The target was a PepSY domain-containing protein from Nitrososphaerota.

Target sequence: MTPVRNQKDVEKAASRAIEALYGPEIKDLRIRVLLPFPNEHKQEGWDANVTFLLKGKQYTVDLLINQDDGQITNARLIDTMTPL

Starting antibody Fv, numbered sequentially along each chain: VH: EVQLLESGGGLVQPGGSLRLSCAASGFTFSDYYMSWVRQAPGKGLEWVSSISDITGSTYYADSVKGRFTISRDNSKNTLYLQMNSLRAEDTAVYYCARDGPTGGDPGDGFDVWGQGTTVTVSS VL: QAVLTQPASLSASPGASASLTCTLRSGINVGNYDIYWYQQKPGSPPQYLLRYYSDSDKQQGSGVPSRFSGSKDASANAGILLISGLQSEDEADYYCMIEHILSTVFGGGTKLTVL

Backbone model:
Amino acid sequence: MTPVRNQKDVEKAASRAIEALYGPEIKDLRIRVLLPFPNEHKQEGWDANVTFLLKGKQYTVDLLINQDDGQITNARLIDTMTPL
Amino acid sequence: EVQLLESGGGLVQPGGSLRLSCAASGFTFSDYYMSWVRQAPGKGLEWVSSISDITGSTYYADSVKGRFTISRDNSKNTLYLQMNSLRAEDTAVYYCARDGPTGGDPGDGFDVWGQGTTVTVSS
Amino acid sequence: QAVLTQPASLSASPGASASLTCTLRSGINVGNYDIYWYQQKPGSPPQYLLRYYSDSDKQQGSGVPSRFSGSKDASANAGILLISGLQSEDEADYYCMIEHILSTVFGGGTKLTVL
Repeated sequence: MTPVRNQKDVEKAASRAIEALYGPEIKDLRIRVLLPFPNEHKQEGWDANVTFLLKGKQYTVDLLINQDDGQITNARLIDTMTPL
Repeated sequence: EVQLLESGGGLVQPGGSLRLSCAASGFTFSDYYMSWVRQAPGKGLEWVSSISDITGSTYYADSVKGRFTISRDNSKNTLYLQMNSLRAEDTAVYYCARDGPTGGDPGDGFDVWGQGTTVTVSS
Repeated sequence: QAVLTQPASLSASPGASASLTCTLRSGINVGNYDIYWYQQKPGSPPQYLLRYYSDSDKQQGSGVPSRFSGSKDASANAGILLISGLQSEDEADYYCMIEHILSTVFGGGTKLTVL
């Protein structure tokens, strides 16, 4: 159980999750947008929009991350694109 | 012993550029987020920028976004801040700071600071 | 509205206690944040004092005396730095800090005078 309280913790949790979902060949993972979930007032976790490269394509994935244990409660592929 | 040593400060005209360096020693540099924090004369602390040890992601205060670039060279244990389009309001002491390690529990925050390097932006 | 608000100054007598507050703006909850505290003396860089999240999740900075402690006041939405047994060397500026939405935010600082 590993709390997720800031962007550093989100990077660790997201990196583990994306590597678990897409394999170890992912590169250049970045947090594009980070928001308290469900909102700043009643925060229970994080809504993180992340991007990464895999086999020549850029993936965009939304993750919901529980702040108390770092578990990914939802993962949604938003987009894939070929970088220019 | 853990040390951070800033250099590269000086006097520059508005619109000019400077590159700050921070030499790190006494710890595994590549395991840490690194940050720049500045303090204008007689004022409080203002975070400027951070760079991730995990992803290489960079983060900037709105006041410097688009003008400043943080980078690191882990082979040289060195953190950099490239400052372009400098303004009078960028006049400050610039501190290099070690942010807690990414591989453990919530860390010590900015637990090690350098002595700072002074940037003066003046006509 | 500033994210963190600290009183500009505070005075207390040697041997007494000082309670320094760091108030988070409305819309965010102190219970969700690690509150970091730093001490800065004139002409010197800041020094890390401690982090407080809860009584079971806190950390004292290396070499920082136990008379420095952290807490939270949930009703005031604030982090608290308590300095007991004040000594003249505690006269300094004190900053709080949180990591908030891809940013690091400092309070404006409190100048503590020990009379």

All structures and binding outcomes here were predicted by a computer model, and none was measured.

The first mutant, H:I54Y/L:D57N, was far less likely to bind than the starting design, by the model (H: and L: mark the antibody's heavy and light chains, and target residues have no prefix). H:I54 in CDR-H2 had rested against K12, and L:D57 in CDR-L2 had formed a salt bridge with R5. Added bulk at one site or lost charge at the other could have been responsible, but the mutant could not be placed reliably on the target. The starting design remained the running best.

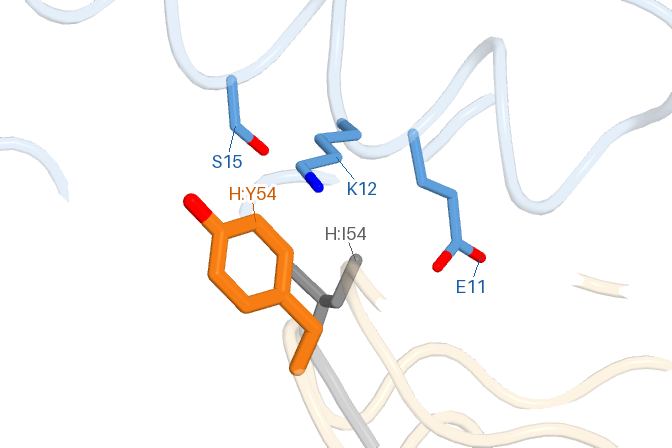
H:I54Y beside E11, K12 and S15, with the old side chain in gray, the new one in orange and target residues in blue. In every panel, a dashed line is a polar contact in that particular model; the text goes by what most predictions agree on, which may be fewer bonds.

L:Y53S/L:I101S lowered the predicted likelihood of binding. L:Y53 in CDR-L2 had lain against R5, and L:I101 in CDR-L3 against P36. Serine is small and polar, so it probably replaced little of either packing surface, although the modelled complex was too uncertain to show new contacts.

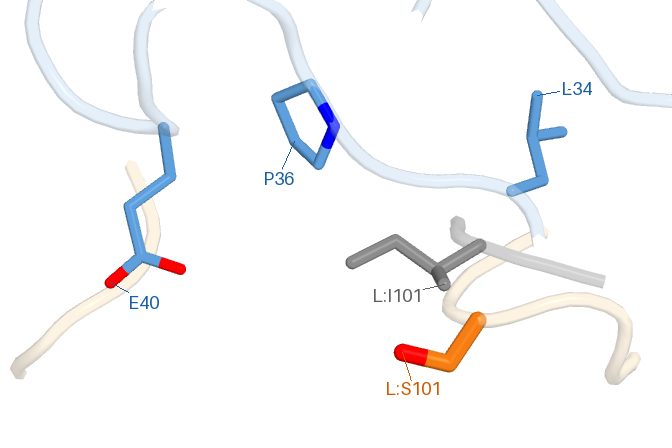
L:I101S with target residues L34, P36 and E40.

H:I54L/H:P106R was more likely to bind, according to the model, and became the running best. The leucine kept the isoleucine's contact with K12. In CDR-H3, the proline had only grazed R5, whereas the arginine lay against it and formed a salt bridge with D9. That brought two positive side chains close together, a cost the aspartate may have offset. Since the substitutions came as a pair, neither could be given the credit.

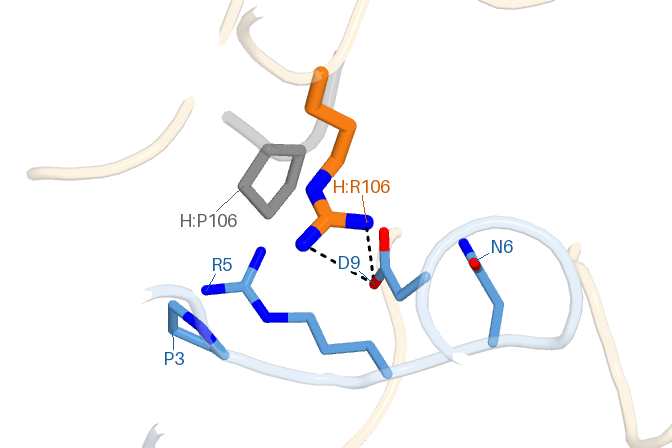
H:P106R with P3, R5, N6 and D9 of the target.

Adding H:G56E/L:I28R made binding less likely in the model. H:E56 in CDR-H2 kept the glycine's backbone hydrogen bond to R30 but put a negative charge near D28. In CDR-L1, L:I28 had packed against E40, while the arginine found no stable partner, and the salt bridge from L:R25 to E40 disappeared too. New contacts elsewhere with S15, W46 and Q7 apparently did not compensate.

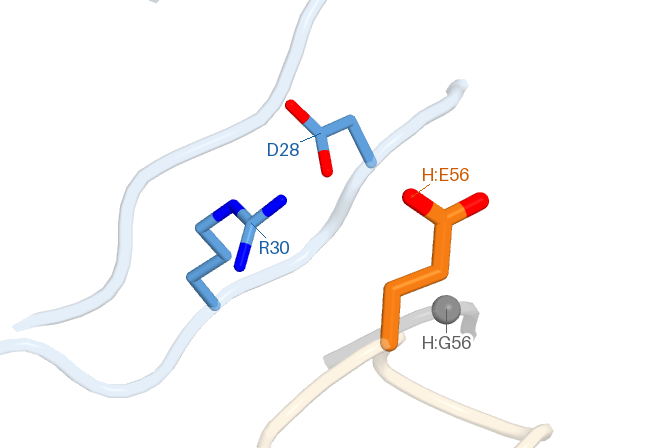
H:G56E alongside target residues D28 and R30.

The model rated H:Y59F/L:E99A less likely to bind than the running best. Removing the hydroxyl of H:Y59 in CDR-H2 ended its hydrogen bond to E11 and left the ring against Q7. In CDR-L3, the alanine still met N6 but could not reproduce the glutamate's salt bridge with K8. Both substitutions thus gave up polar contacts with the target's helix, though hydrogen bonds to K8, K12 and E40 appeared elsewhere.

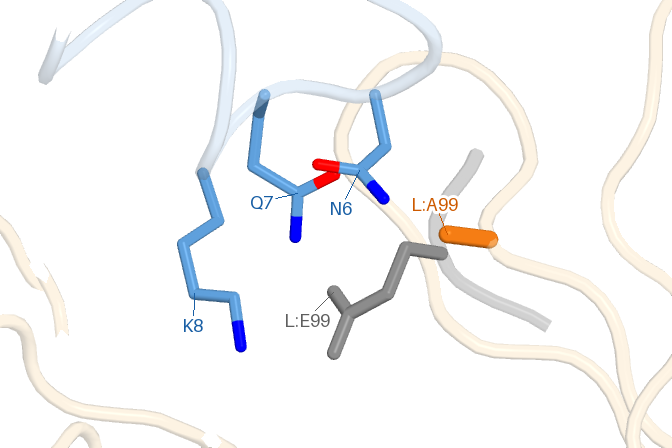
The L:E99A half of the pair, with N6, Q7 and K8.

L:E99A alone left the predicted chance of binding about the same and was not kept. The salt bridge with K8 was lost again, and the alanine only brushed N6. The glutamate therefore seemed to contribute little overall, perhaps because burying a carboxylate costs about as much as its salt bridge returns. By inference, H:Y59F was the likelier cause of the previous decline.

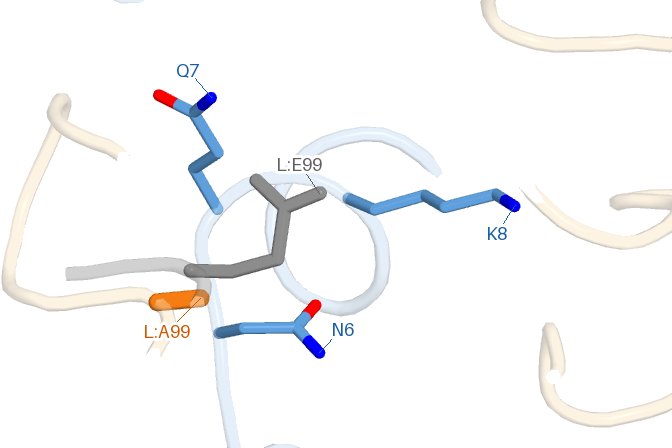
L:E99A as a single substitution, with N6, Q7 and K8.

H:T55S was about as likely to bind as the running best, by the model. This CDR-H2 threonine had packed against E11 and L29, hydrogen bonding to E11 and to the L29 backbone. Serine, which lacks the methyl group, settled against D28 instead, and H:L54 lost touch with K12. The contacts did not explain why these losses mattered so little. The threonine stayed.

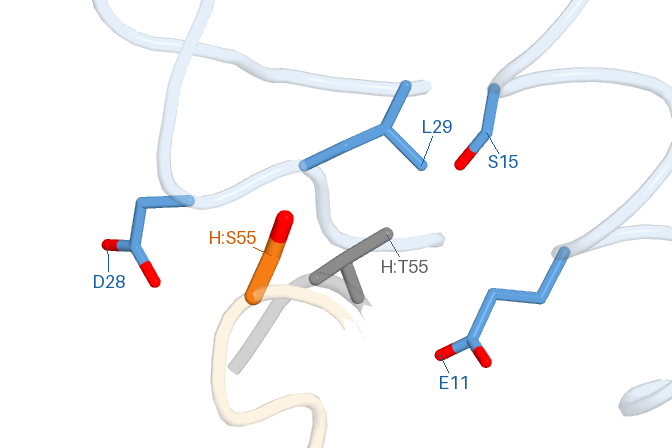
H:T55S among target residues E11, S15, D28 and L29.

With L:E99Y, binding became far more likely in the model, and this mutant took over as the running best. The glutamate had touched N6 and paired with the charge of K8. Tyrosine kept the N6 contact and both packed against K8 and hydrogen bonded to it. Lysine has a long hydrocarbon stem beneath its amine, so a ring tipped with a hydroxyl plausibly suited both parts. Next door, L:H100 gained packing and a hydrogen bond with E40, while the backbone bond to R30 passed from H:G56 to H:T55.

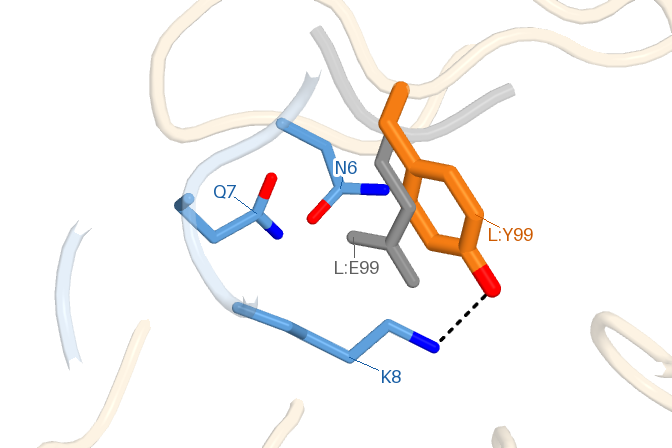
L:E99Y with target residues N6, Q7 and K8.

L:N32S/L:Y99S was predicted to be far less likely to bind. L:N32 in CDR-L1 had only skimmed E40, H41, Q43 and Q67, and its replacement made similarly faint contact with R5. L:S99 still reached N6 but lost the tyrosine's hold on K8, and L:H100 let go of E40. The missing ring looked like the main cause, although this pair did not isolate it.

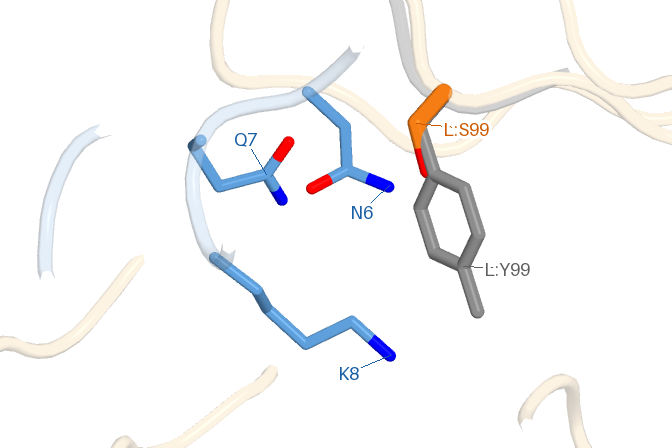
L:Y99S next to N6, Q7 and K8 of the target.

H:T55Q/H:G56E reduced the modelled likelihood of binding. The threonine had engaged E11, L29 and R30, whereas the longer, more flexible glutamine held no lasting contact. H:E56 made a backbone hydrogen bond to R30, which the glycine had scarcely touched, but sat against the acidic D28. H:S52 also lost its bond to E11, and H:L54 its packing on E11 and K12, suggesting that the loop had shifted on the helix.

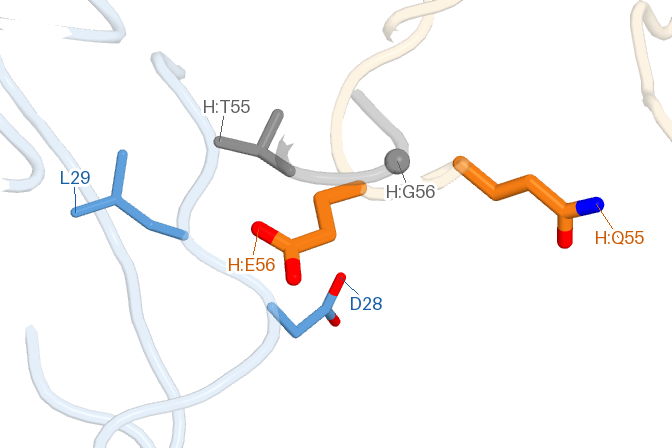
H:T55Q/H:G56E near D28 and L29, with the old binder superimposed on the new pose.

For L:Y33F/L:Y99P, the model found binding far less likely. L:Y33 in CDR-L1 had made only glancing contact with E40, while L:Y99 had engaged N6 and K8. No trustworthy structure of the complex emerged. Proline offers neither an aromatic ring nor a hydroxyl and also constrains the backbone, which made it the more probable culprit.

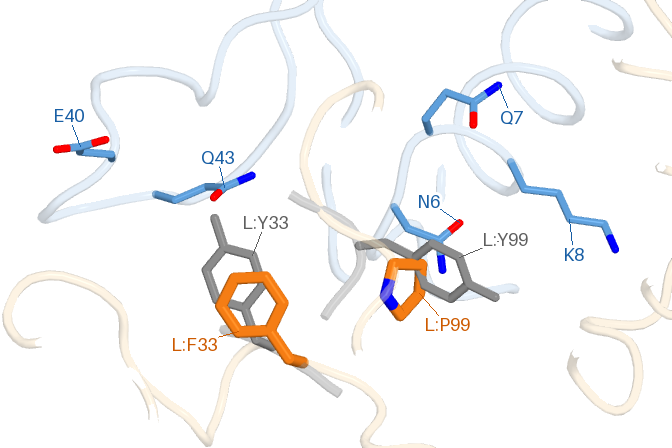
L:Y99P and L:Y33F with N6, Q7, K8, E40 and Q43.

L:Y99D came out far less likely to bind in the prediction. The aspartate packed against N6, hydrogen bonded to it and formed a salt bridge with K8. However, the tyrosine's packing on K8 was gone, along with the contacts between L:H100 and E40. As a single substitution, this was good evidence that an opposite charge beside K8 could not stand in for the tyrosine.

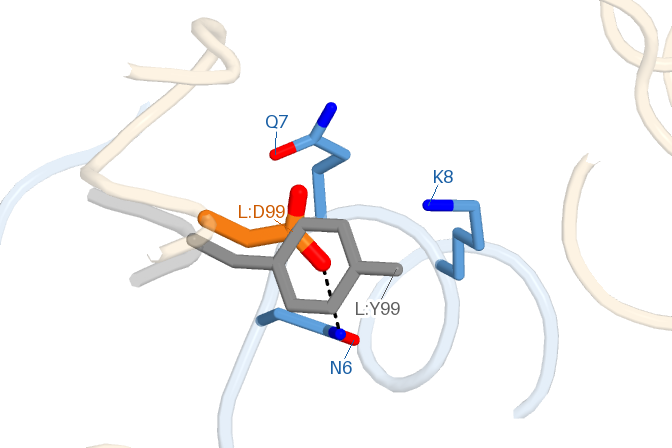
L:Y99D shown with target residues N6, Q7 and K8.

H:S57E, in CDR-H2, was less likely to bind by the model's estimate. The serine had lightly touched E11, L29 and R30. Glutamate reached further, packing against R30 and I31 and hydrogen bonding to the I31 backbone, but its carboxylate came close to that of E11. Repulsion may have outweighed the added contacts, and L:H100 also lost its packing against E40.

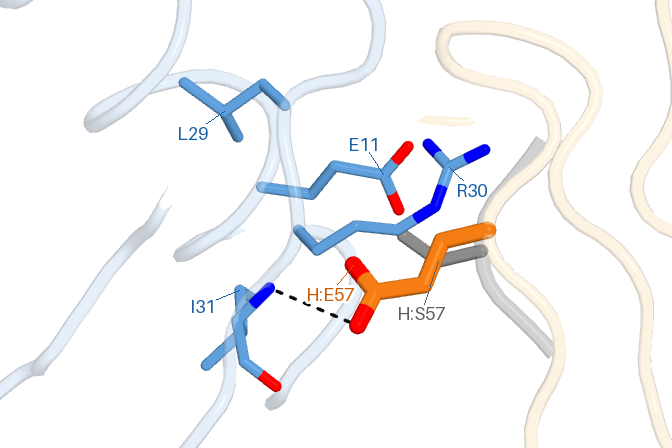
H:S57E with target residues E11, L29, R30 and I31.

The predicted likelihood of binding fell sharply with H:G56N/H:S57I. The asparagine had no persistent contact where the glycine had brushed R30. The isoleucine pressed against E11 and L29 more fully than serine had, but H:L54 came away from E11 and K12, and H:T55 stopped packing on E11. A bulky branched side chain may have displaced its neighbours, or the loop may have needed the flexibility of glycine.

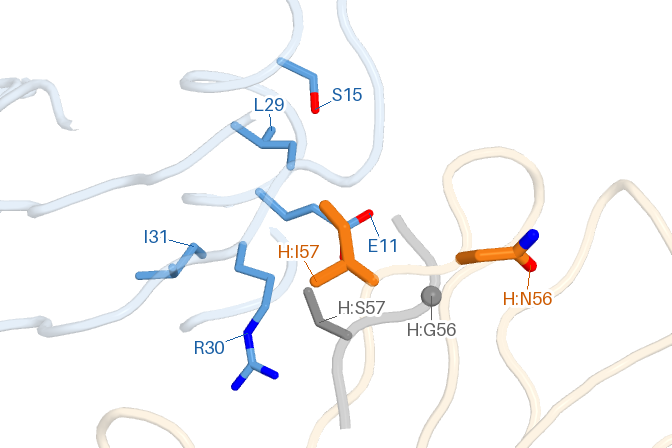
H:S57I and H:G56N with E11, S15, L29, R30 and I31.

H:L54I/H:R106Y made no clear difference to the modelled chance of binding and was not carried forward. Isoleucine retained the leucine's contact with K12 but not the one with E11. The arginine had contacted the P3 backbone, R5 and D9, whereas the tyrosine engaged nothing consistently. The contacts did not account for this tolerance, which cautioned against crediting the earlier gain to the D9 salt bridge.

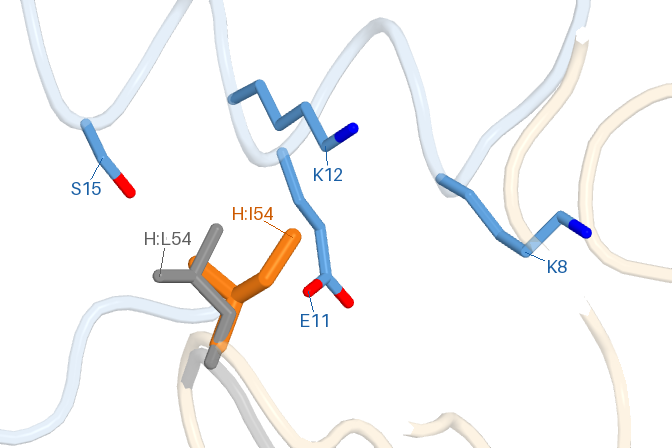
H:L54I beside target residues K8, E11, K12 and S15.

The model judged H:Y33A/H:S57A more likely to bind, making it the running best. H:Y33 in CDR-H1 had packed against K8 and E11 and hydrogen bonded to E11, while the alanine hardly reached K8. H:A57 sat against R30, which the serine had only skimmed, and L:L102 picked up I31. A small nonpolar side chain may have suited the spot beside R30, or removing the ring may have eased the fit against the helix. Neither substitution was tested alone, and the contacts did not fully explain the gain.

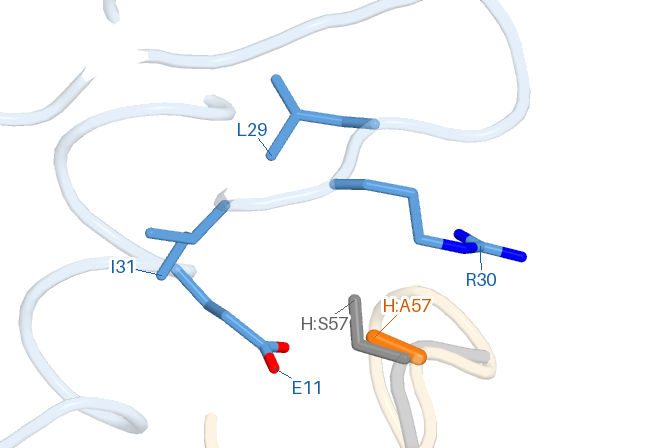
H:S57A near E11, L29, R30 and I31 of the target.

After H:R106K, binding was about as likely as before in the model, so the arginine stayed. Lysine preserved the positive charge but held none of the arginine's contacts with P3, R5 and D9. New hydrogen bonds from the H:G103 backbone to K12 and from L:Y33 to E40 may have compensated. As with the earlier tyrosine, the arginine's contacts appeared dispensable.

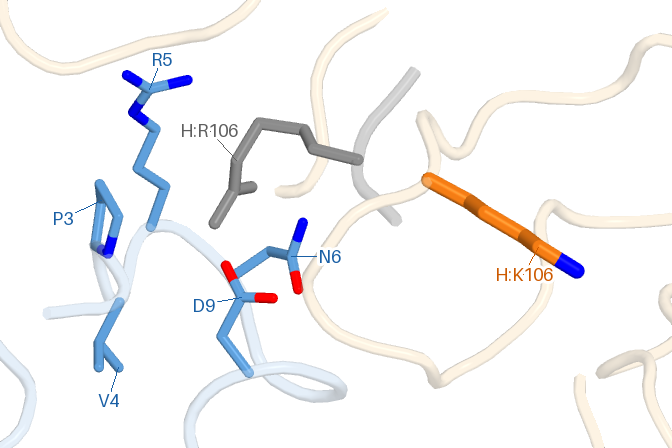
H:R106K with target residues P3, V4, R5, N6 and D9.

H:Y59S/L:I28L was less likely to bind, by the model. The tyrosine had rested against Q7 and hydrogen bonded to E11, but the much shorter serine only just reached Q7. Leucine packed against E40 as isoleucine had, although L:H100 lost its hydrogen bond there and L:N29 gained contacts with target residue H41. Together with the earlier phenylalanine mutant, this suggested that H:Y59 mattered for delivering a hydroxyl to E11.

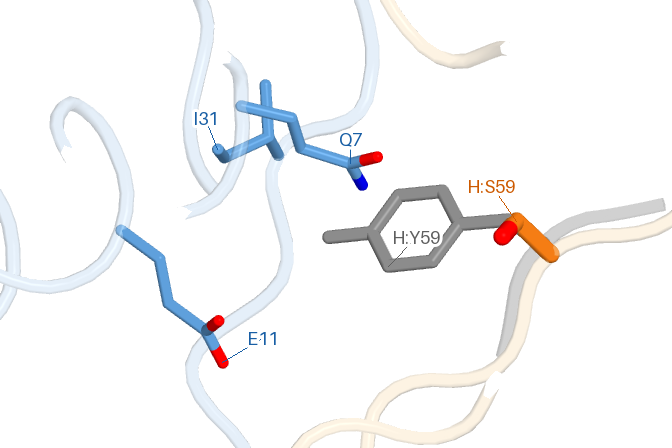
H:Y59S with target residues Q7, E11 and I31.

The best design overall carried H:Y33A/H:I54L/H:S57A/H:P106R/L:E99Y. The model placed it confidently on the target and rated it far more likely to bind than the starting Fv.

Final sequence: VH: EVQLLESGGGLVQPGGSLRLSCAASGFTFSDYAMSWVRQAPGKGLEWVSSISDLTGATYYADSVKGRFTISRDNSKNTLYLQMNSLRAEDTAVYYCARDGPTGGDRGDGFDVWGQGTTVTVSS VL: QAVLTQPASLSASPGASASLTCTLRSGINVGNYDIYWYQQKPGSPPQYLLRYYSDSDKQQGSGVPSRFSGSKDASANAGILLISGLQSEDEADYYCMIYHILSTVFGGGTKLTVL

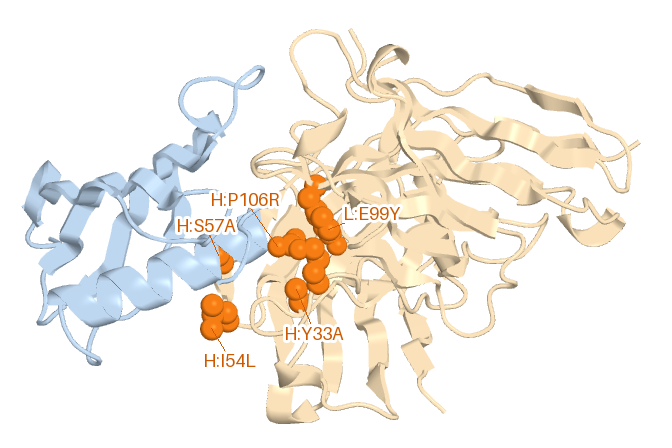
The whole final complex, with the target in pale blue, the binder in pale orange and side chains that differ from the start as orange spheres.

For this target, the predictions favored a binder built around K8 and E11 on the helix. The clearest preference was for L:Y99, which combined packing and a hydrogen bond at K8 while H:D99 supplied the salt bridge. E11 was met by the neutral hydroxyls of H:S52, H:T55 and H:Y59, and both mutants that replaced H:Y59 fared worse. Beside L29 and R30, the favored side chains were small: threonine or serine at H:55, glycine at H:56 and alanine at H:57, the last tested only alongside H:A33. Leucine or isoleucine served at H:54, and H:106 tolerated arginine, lysine or tyrosine.

Around that centre, the favored design kept L:I101 and L:L102 on the hydrophobic patch of I31, L34, P36 and W46. It met R5 with the acidic L:D34 and L:D57 and the ring of L:Y53, and E40 with L:R25, L:I28 and L:H100. The predictions argued against acidic or bulky residues from H:55 to H:57, and against trading L:Y99 for a small or acidic residue, even one that formed a salt bridge. Less certainly, since the evidence came from paired substitutions, they also disfavored stripping the light chain's packing or charge around R5, P36 and E40.